Nanobody designs against a Saprospiraceae NTPase

The target was an NTPase from a Saprospiraceae bacterium, possibly a single domain of it: MAIYVLTGEIGSGKTTALFNEIKGQINIGGFLSPVKNQIRQFYFIRNGLYMPMEQLGEHYNTDLVVGKYIFDSKAFNLAKVQFALDWDSSLDLLVLDEFGPLEFKNQGLLPELNPYLKAAQENTKQNMLIVVRNTLMESFAKLYAVNQIIYKEDVSDFFRKVLG

Starting nanobody, numbered sequentially along the chain: QVQLVETGGGLVQAGGSLRLSCAASGNVPSFNYEGWYRQAPGKQRELVAAIFKDGSEIYADSVQGRFTISRDNAKNAVYLQMNSLTPEDTAVYFCNALLFHSDNPLDSSIYWGQGTQVTVSS

Predicted starting complex, target first:
């Protein structure tokens, strides 16, 4: 089993801890969800691209609305494509930051990435680290077999173990 | 089987323009995603521009406003118009196409071209 979960509260520094570990690594793929310029982004690990998750100043007809923010379907489409490309590249680790409320509604990264998560839980050669907030962990564990749950403080040791 | 072939690379002076072409041949499907990537010496491959099936476009910050992706479905071709080139744009440019198969999502078809060199002299 090769699904690992990094959990914690929103804003607990999980993304920063991941950045510190992926710097300089060439065998890690997937994406992180940092805040940059006060806007949540995708950061694509293999190519260094930042892509804002929300649109400002434009309105789309989309189901990807949370409060006053409209999530950009182009950014989610790129995230899905980049994850598929990284899966095909046979990397040591794929990072998915974050599996959240949209994905539980079969939106955002789903349904397209669900088969990759299913394959990873059955395949010991492809490791995934999936970021899931504390309040959603029980629901996530009902959908996927989890090999280990880790916290921000475990990230350095985890990367040594998986990449080592 | 699908093959992607890039053309249009070469040497150009800073401030100049080039147009790259990516021609798809074989039994060409309607791709979900078509993209241009580049790799400079000693760097990882990075996304430059992409176009989705619905016609929406994405650009890297470093090329926004200078580069334009376009698609001609009749010719099975994707283009990258590159204007106001700088030496930092020097790289091998690759086209890429992806198809998610609705019947078996793990059987995504992923295609890469062999690359074309773009060199921008100062």
């Amino acid at each position: 089993m090769a699904i690992y979960v990094l959990t914690g509260e929103i804003g607990s520094g999980k993304t920063t801890a991941l950045f510190n570990e992926i710097k300089g690594q060439i065998n890690i793929g997937g994406f992180l969800s940092p805040v940059k310029n006060q806007i949540r982004q995708f950061y694509f690990i293999r190519n260094g691209l930042y892509m804002p998750m929300e649109q400002l100043g434009e309105h789309y007809n989309t189901d990807l609305v949370v409060g006053k923010y409209i999530f950009d379907s182009k950014a989610f489409n790129l995230a899905k494509v980049q994850f598929a490309l990284d899966w095909d590249s046979s990397l040591d680790l794929l990072v998915l930051d974050e599996f959240g409320p949209l994905e539980f509604k079969n939106q955002g990264l789903l349904p397209e990435l669900n088969p990759y998560l299913k394959a990873a839980q059955e395949n010991t050669k492809q490791n995934m680290l999936i970021v899931v907030r504390n309040t959603l962990m029980e629901s996530f564990a009902k959908l996927y077999a989890v090999n280990q749950i880790i916290y921000k403080e475990d990230v350095s040791d985890f990367f040594r173990k998986v990449l080592g | 089987q699908v093959q992607l072939v890039e053309t249009g690379g070469g040497l150009v002076q800073a401030g100049g323009s080039l147009r790259l072409s990516c021609a798809a041949s074989g039994n060409v499907p309607s791709f979900n995603y078509e993209g241009w990537y580049r790799q400079a010496p000693g760097k990882q491959r990075e996304l430059v521009a992409a176009i989705f099936k619905d016609g929406s476009e994405i650009y890297a910050d470093s090329v926004q406003g200078r580069f334009t992706i376009s698609r001609d479905n009749a010719k099975n071709a994707v283009y990258l118009q590159m204007n106001s080139l700088t030496p930092e744009d020097t790289a091998v440019y690759f086209c890429n196409a992806l198809l998610f198969h609705s019947d078996n999502p793990l059987d995504s078809s992923i295609y890469w071209g062999q690359g074309t060199q773009v060199t921008v002299s100062s």

All structures and effects on binding described here were inferred by computation, and none was observed experimentally.

The first design combined Y33H, S56K, P105E and I110M. In the binder, Tyr33 (CDR1) had rested on target Leu78 and Val81, Ser56 (CDR2) had grazed Lys74, and in CDR3 Pro105 had met Pro115 and Ile110 had met Leu85 and Asp88. The design ranked far lower, with no reliable pose. Polar replacements at nonpolar contacts may have hurt, but no mutation could be singled out.

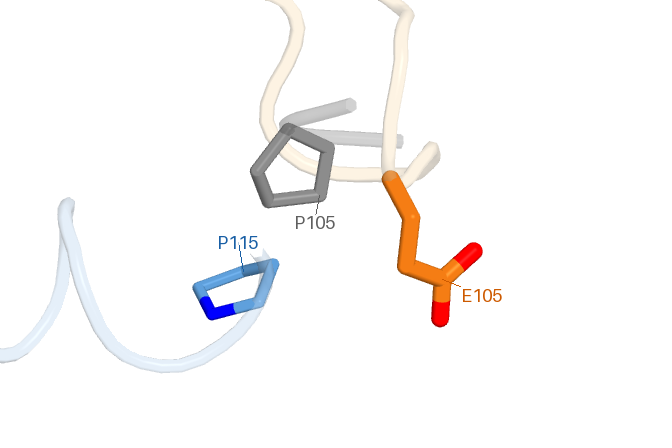
P105E near target Pro115, overlaid on the parent's pose, with the old side chain gray, the new one orange and target residues blue. These views use one predicted model apiece and draw its polar contacts as dashes; some don't hold up in repeat predictions, and the text doesn't count them.

S108T added a methyl group to a CDR3 serine that hydrogen-bonded to target Tyr116. The modelled interface improved, and this became the parent sequence. Thr108 held no steady contact, and binder Leu106 left target Ala119. However, binder Pro105 reached Tyr116, and binder Gln44 hydrogen-bonded to the target's Gln25 backbone, suggesting an indirect gain from a small shift in fit.

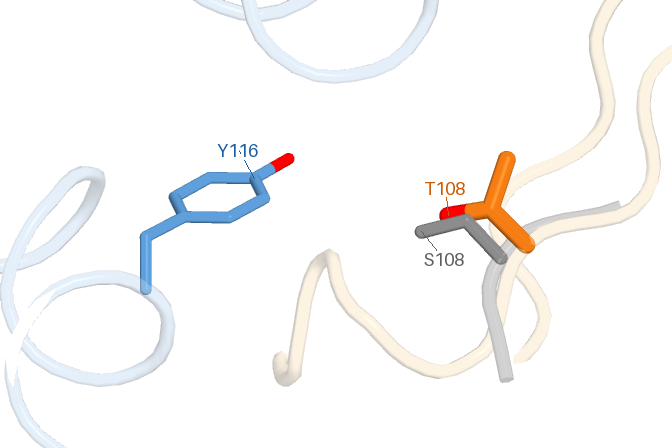
S108T beside target Tyr116.

D107Q removed the charge from a CDR3 aspartate with no lasting target contact. It came out behind in the prediction. Gln107 found no partner either. Binder Phe100 reached target Glu112 and Thr108 bonded to Tyr116, but the binder lost its Gln44 bond and its packing against Leu78 through Tyr33 and Trp87 through Leu106. The loop may have settled less favorably.

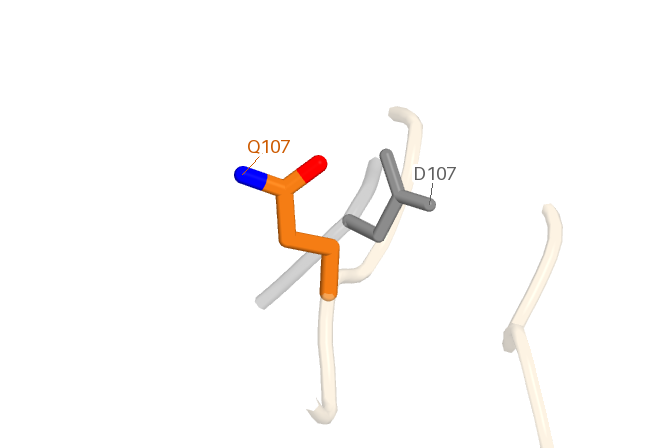
D107Q, with no target residue close enough to draw.

P105G removed the ring that lay against target Pro115 and Tyr116. This was expected to reduce affinity. Gly105 only brushed Pro115, and the binder's Gln44 bond disappeared. Lost packing and a looser backbone probably outweighed the new contacts from binder Leu98, Phe100 and Thr108.

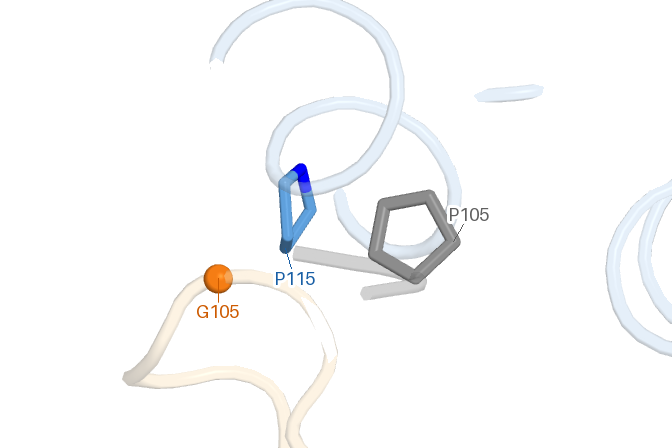
P105G near target Pro115, with the old binder laid onto the new pose.

Y33R, F52I, S56R and F100W were tested together. Binder Tyr33 and Phe52 had covered target Asn77, Leu78 and Val81 between them, Ser56 had skimmed Lys74, and Phe100 had lain on Lys80, Val81 and Ala84. The result was a much poorer predicted binder that could not be placed with confidence. Losing aromatic rings and adding positive charge near target lysines were both plausible causes.

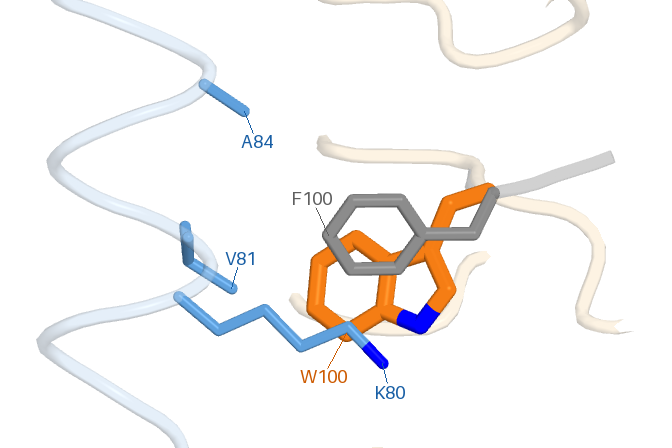
F100W overlaid on the parent's pose, with target Lys80, Val81 and Ala84.

E57Y replaced a CDR2 glutamate that made only glancing contact with target Lys74. The ranking was essentially unchanged, and the parent sequence stayed. Tyr57 was just as peripheral, so this side chain seemed to contribute little.

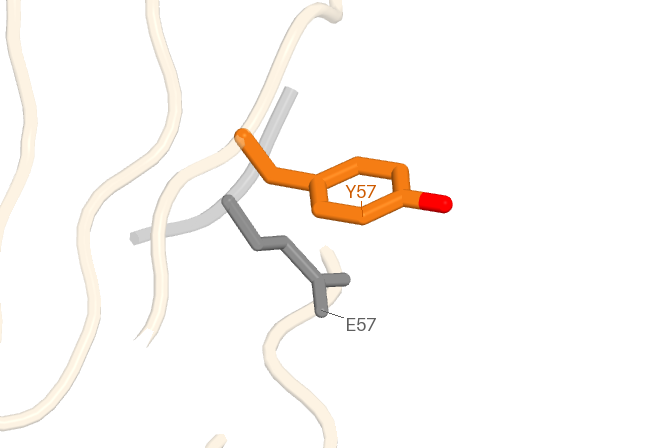
E57Y, with no target residue within drawing range.

N96E altered an asparagine at the base of CDR3, just touching target Leu85. The modelled interface deteriorated sharply. Glu96 remained at the edge of Leu85, while the binder regained the starting design's contacts with Ala119 and Tyr116 and lost those made by Gln44 to Gln25, Phe100 to Lys80 and Pro105 to Tyr116. A carboxylate beside a hydrophobic patch may have been costly to shield from water.

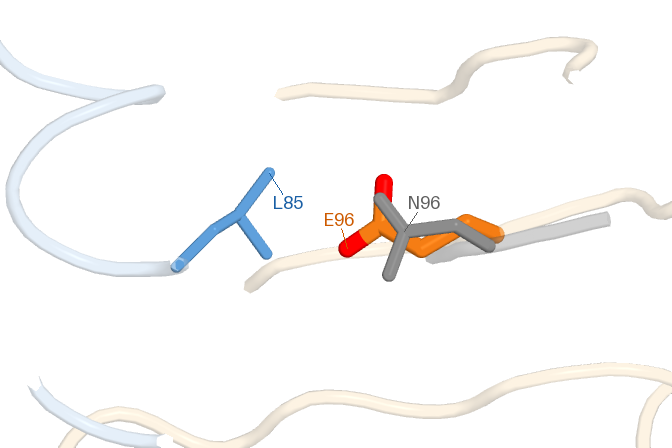
N96E beside target Leu85.

Y33M exchanged the ring lying on target Leu78 and Val81 for a flexible chain. It ranked much lower. Met33 kept only Val81. Binder Leu98 and Thr108 gained contacts, but Leu106 left target Tyr116 and the Gln44 bond was lost. Hydrophobicity alone apparently could not replace tyrosine's broad, rigid shape.

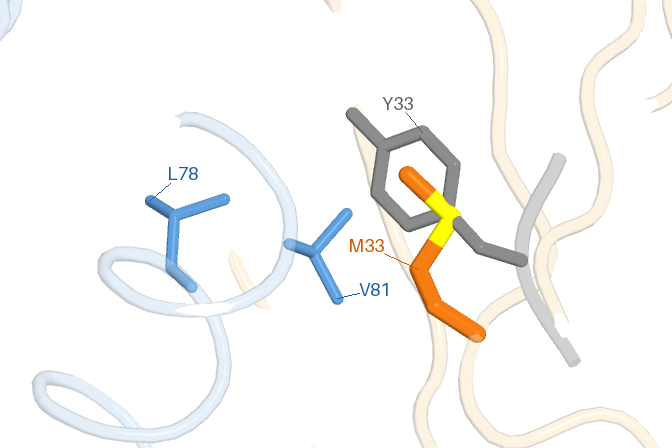
Y33M with target Leu78 and Val81.

L98W enlarged the CDR3 leucine that sat against target Leu85. The design fell far behind in the prediction and yielded no dependable pose. The indole was probably too bulky for the space against this helix.

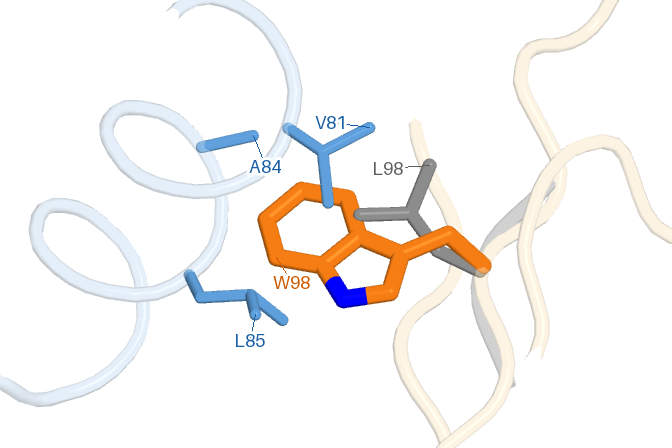
L98W overlaid on the parent's pose, with target Val81, Ala84 and Leu85.

The next design carried F52H, L98F, N104F and P105T. Binder Phe52 had contacted target Asn77 and Leu78, Leu98 had touched Leu85, Asn104 had met Pro115, and Pro105 had met both Pro115 and Tyr116. It was a far poorer predicted binder, and its placement was uncertain. Crowding at position 98 would fit the L98W result, although the other mutations could also have been responsible.

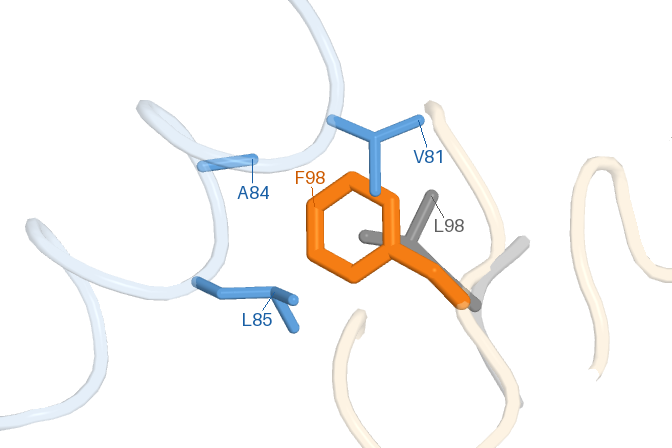
L98F overlaid on the parent's pose, with target Val81, Ala84 and Leu85.

L99R, F100W, P105G and D107Q all changed CDR3. Binder Leu99 and Asp107 had lacked steady contacts, Phe100 had covered target Lys80, Val81 and Ala84, and Pro105 had touched Pro115 and Tyr116. The combination was expected to enhance affinity and became the parent sequence. Trp100 kept the phenylalanine's partners and extended to Glu112. Arg99 and Gln107 had no stable partner, and Gly105 only brushed Pro115. Binder Leu98 moved from Leu85 to Val81, Thr108 bonded to Tyr116, and the Gln44 bond was lost. The larger ring offered a plausible explanation, but its effect was not isolated. P105G and D107Q had each ranked lower alone, so their effects may have depended on the surrounding loop.

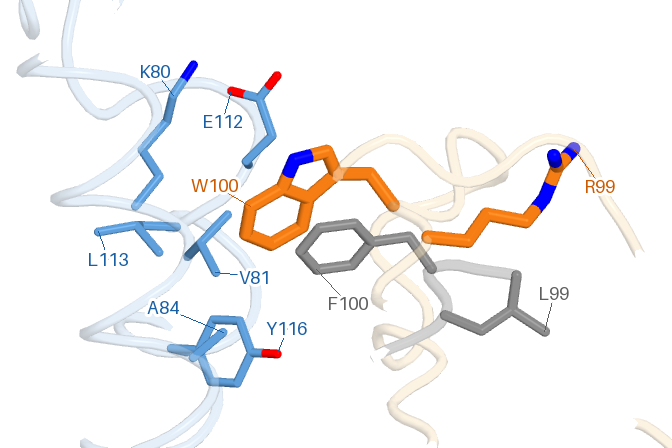
F100W and L99R with target Lys80, Val81, Ala84, Glu112, Leu113 and Tyr116.

I58Y, Y59L, W100N and I110W followed. Binder Ile58 had nestled against target Met51, Lys74 and Leu78, Tyr59 had made no steady contact, Trp100 had spanned Lys80, Val81, Ala84 and Glu112, and Ile110 had touched Leu85 and Asp88. The design ranked far lower, and no convincing complex emerged. Removing the indole while replacing isoleucines with bulky rings may have spoiled the fit in several places.

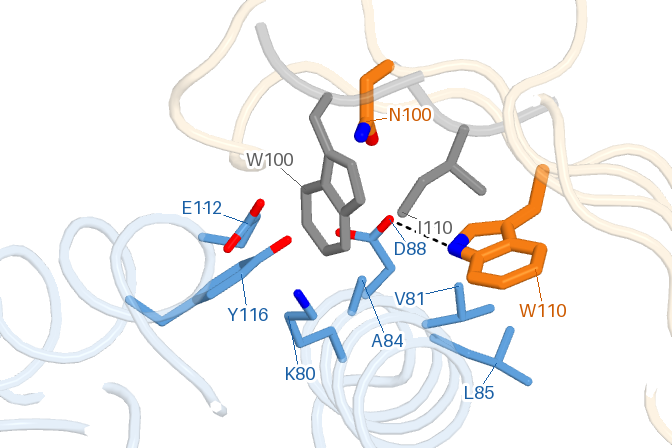
I110W and W100N with target residues including Val81, Ala84, Leu85 and Asp88.

W100H alone changed the ring covering target Lys80, Val81, Ala84 and Glu112. It was expected to reduce affinity greatly, and the model gave no trustworthy pose. A smaller, more polar imidazole probably could not cover this surface, which pointed to Trp100 as an anchor.

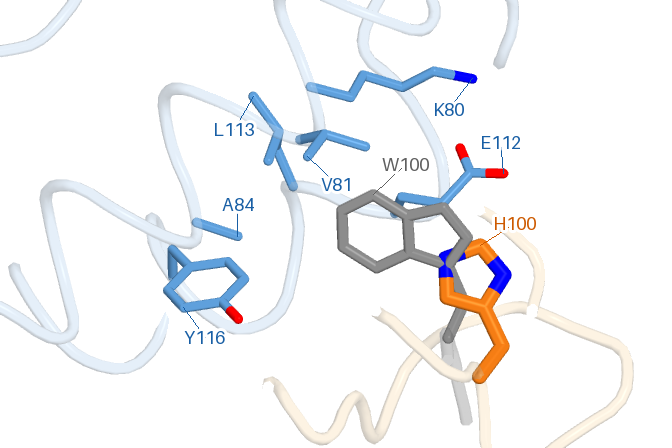
W100H overlaid on the parent's pose, with target residues including Lys80, Val81, Ala84 and Glu112.

Another design joined F52L, I58V, G105K and I110N. Binder Phe52 and Ile58 had flanked target Leu78, Gly105 had grazed Pro115, and Ile110 had rested on Leu85 and Asp88. It came out far behind in the prediction, without a well-defined binding position. Reduced nonpolar coverage of both target leucines was a likely cause, though the mutations could not be separated.

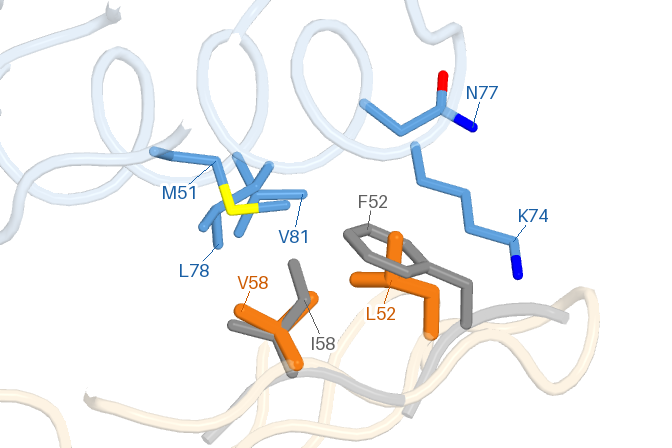
F52L and I58V with target Met51, Lys74, Asn77, Leu78 and Val81.

I110V shortened the side chain touching target Leu85 and Asp88 by one carbon. The modelled interface deteriorated. Val110 retained Leu85 but not Asp88, suggesting that isoleucine's extra reach mattered.

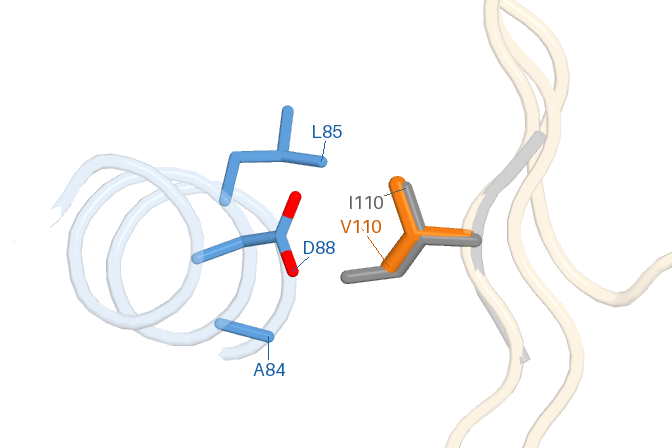
I110V with target Ala84, Leu85 and Asp88.

E57D shortened a residue whose backbone, in this parent sequence, hydrogen-bonded to target Lys74. It ranked about level and was not carried forward. Asp57 kept the bond, consistent with an interaction that did not need a particular side chain.

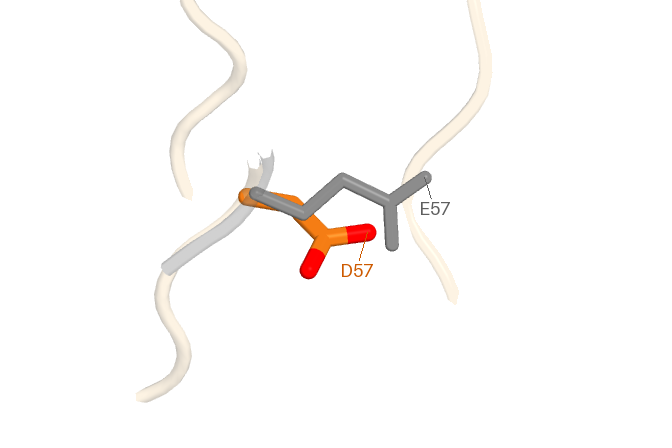
E57D, with no target residue near enough to show.

Y33M, I58L, W100H and G105I were then combined. Binder Tyr33 had touched target Leu78 and Val81, Ile58 had met Met51, Lys74 and Leu78, Trp100 had stretched from Lys80 to Glu112, and Gly105 had skimmed Pro115. This was a poorer predicted binder, and it adopted a different pose. Met33 lay on Asn77, Leu78 and Val81, Leu58 on Leu49 and Leu78, and Ile105 on Asp63, while His100 hydrogen-bonded to Asn77. The new arrangement might explain why the loss was smaller than for Y33M or W100H alone.

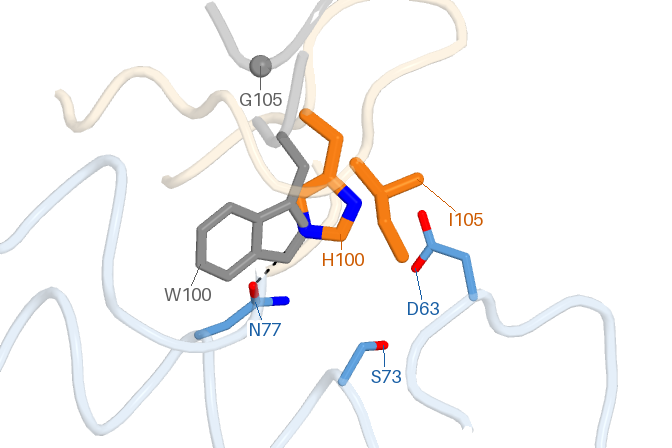
W100H and G105I with target Asp63, Ser73 and Asn77, the old binder laid onto the new pose.

T108S restored serine where threonine was now hydrogen-bonding to target Tyr116. The design ranked higher and was kept. Ser108 bonded to Tyr116 through both its side chain and its backbone. Binder Trp100 reached target Leu113 and Ser102 met Glu112 and Pro115, although Tyr33 left Leu78. Dropping the methyl group may have let the altered loop sit closer. Since the opposite mutation had been favored earlier, the preference appeared to depend on the rest of CDR3.

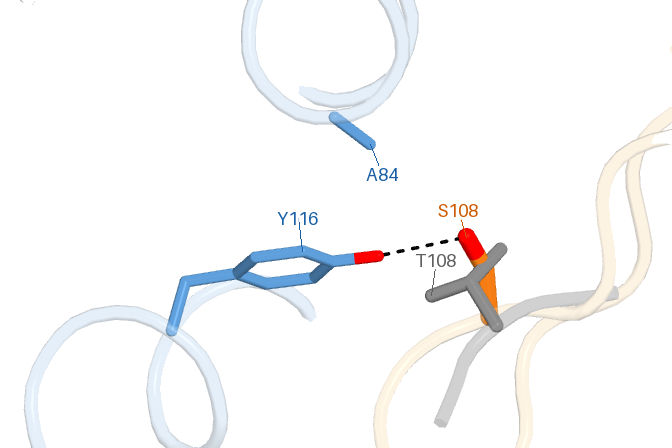
T108S with target Ala84 and Tyr116.

That design was the best overall. It differed from the start by L99R, F100W, P105G and D107Q, ranked far above it, and had a confidently predicted interface: QVQLVETGGGLVQAGGSLRLSCAASGNVPSFNYEGWYRQAPGKQRELVAAIFKDGSEIYADSVQGRFTISRDNAKNAVYLQMNSLTPEDTAVYFCNALRWHSDNGLQSSIYWGQGTQVTVSS

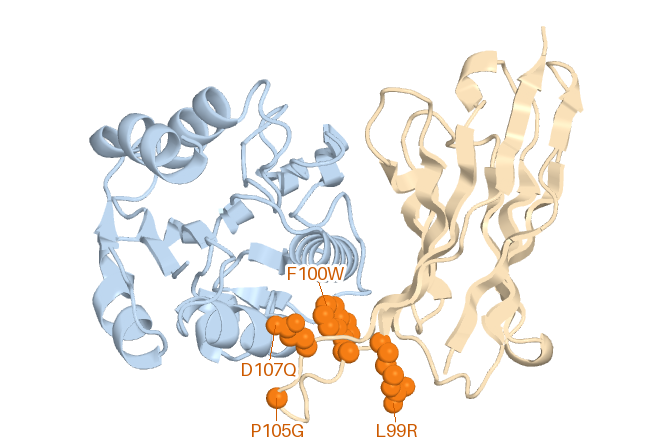
The final complex, with the target pale blue, the binder pale orange and side chains that differ from the start as orange spheres.

The predictions favored close nonpolar coverage of the target helix bearing Leu78, Val81, Ala84 and Leu85. Binder Leu47, Phe52 and Ile58 covered Leu78, Tyr33 and Leu98 covered Val81, and Tyr37, Asn96, Ile110 and Trp112 surrounded Leu85, with Tyr37 also hydrogen-bonding to Gln82. Single mutations supported tyrosine at 33, a neutral residue at 96, a modest aliphatic side chain at 98, a large aromatic at 100 and isoleucine at 110. Evidence for Phe52 and Ile58 came only from their contacts and from combined mutations.

Binder Trp100 bridged to the neighboring target helix at Glu112 and Leu113. In that loop, the predictions favored a small hydroxyl residue at 108 for target Tyr116, alongside Gln107, which in the best design hydrogen-bonded to Trp87 and lay against Pro115 and Tyr116. Position 57 tolerated both replacements tried. The changes to avoid were methionine at 33, negative charge at 96, extra bulk at 98, and smaller side chains at 100 or 110, while choices at 105, 107 and 108 were best judged together with the whole loop.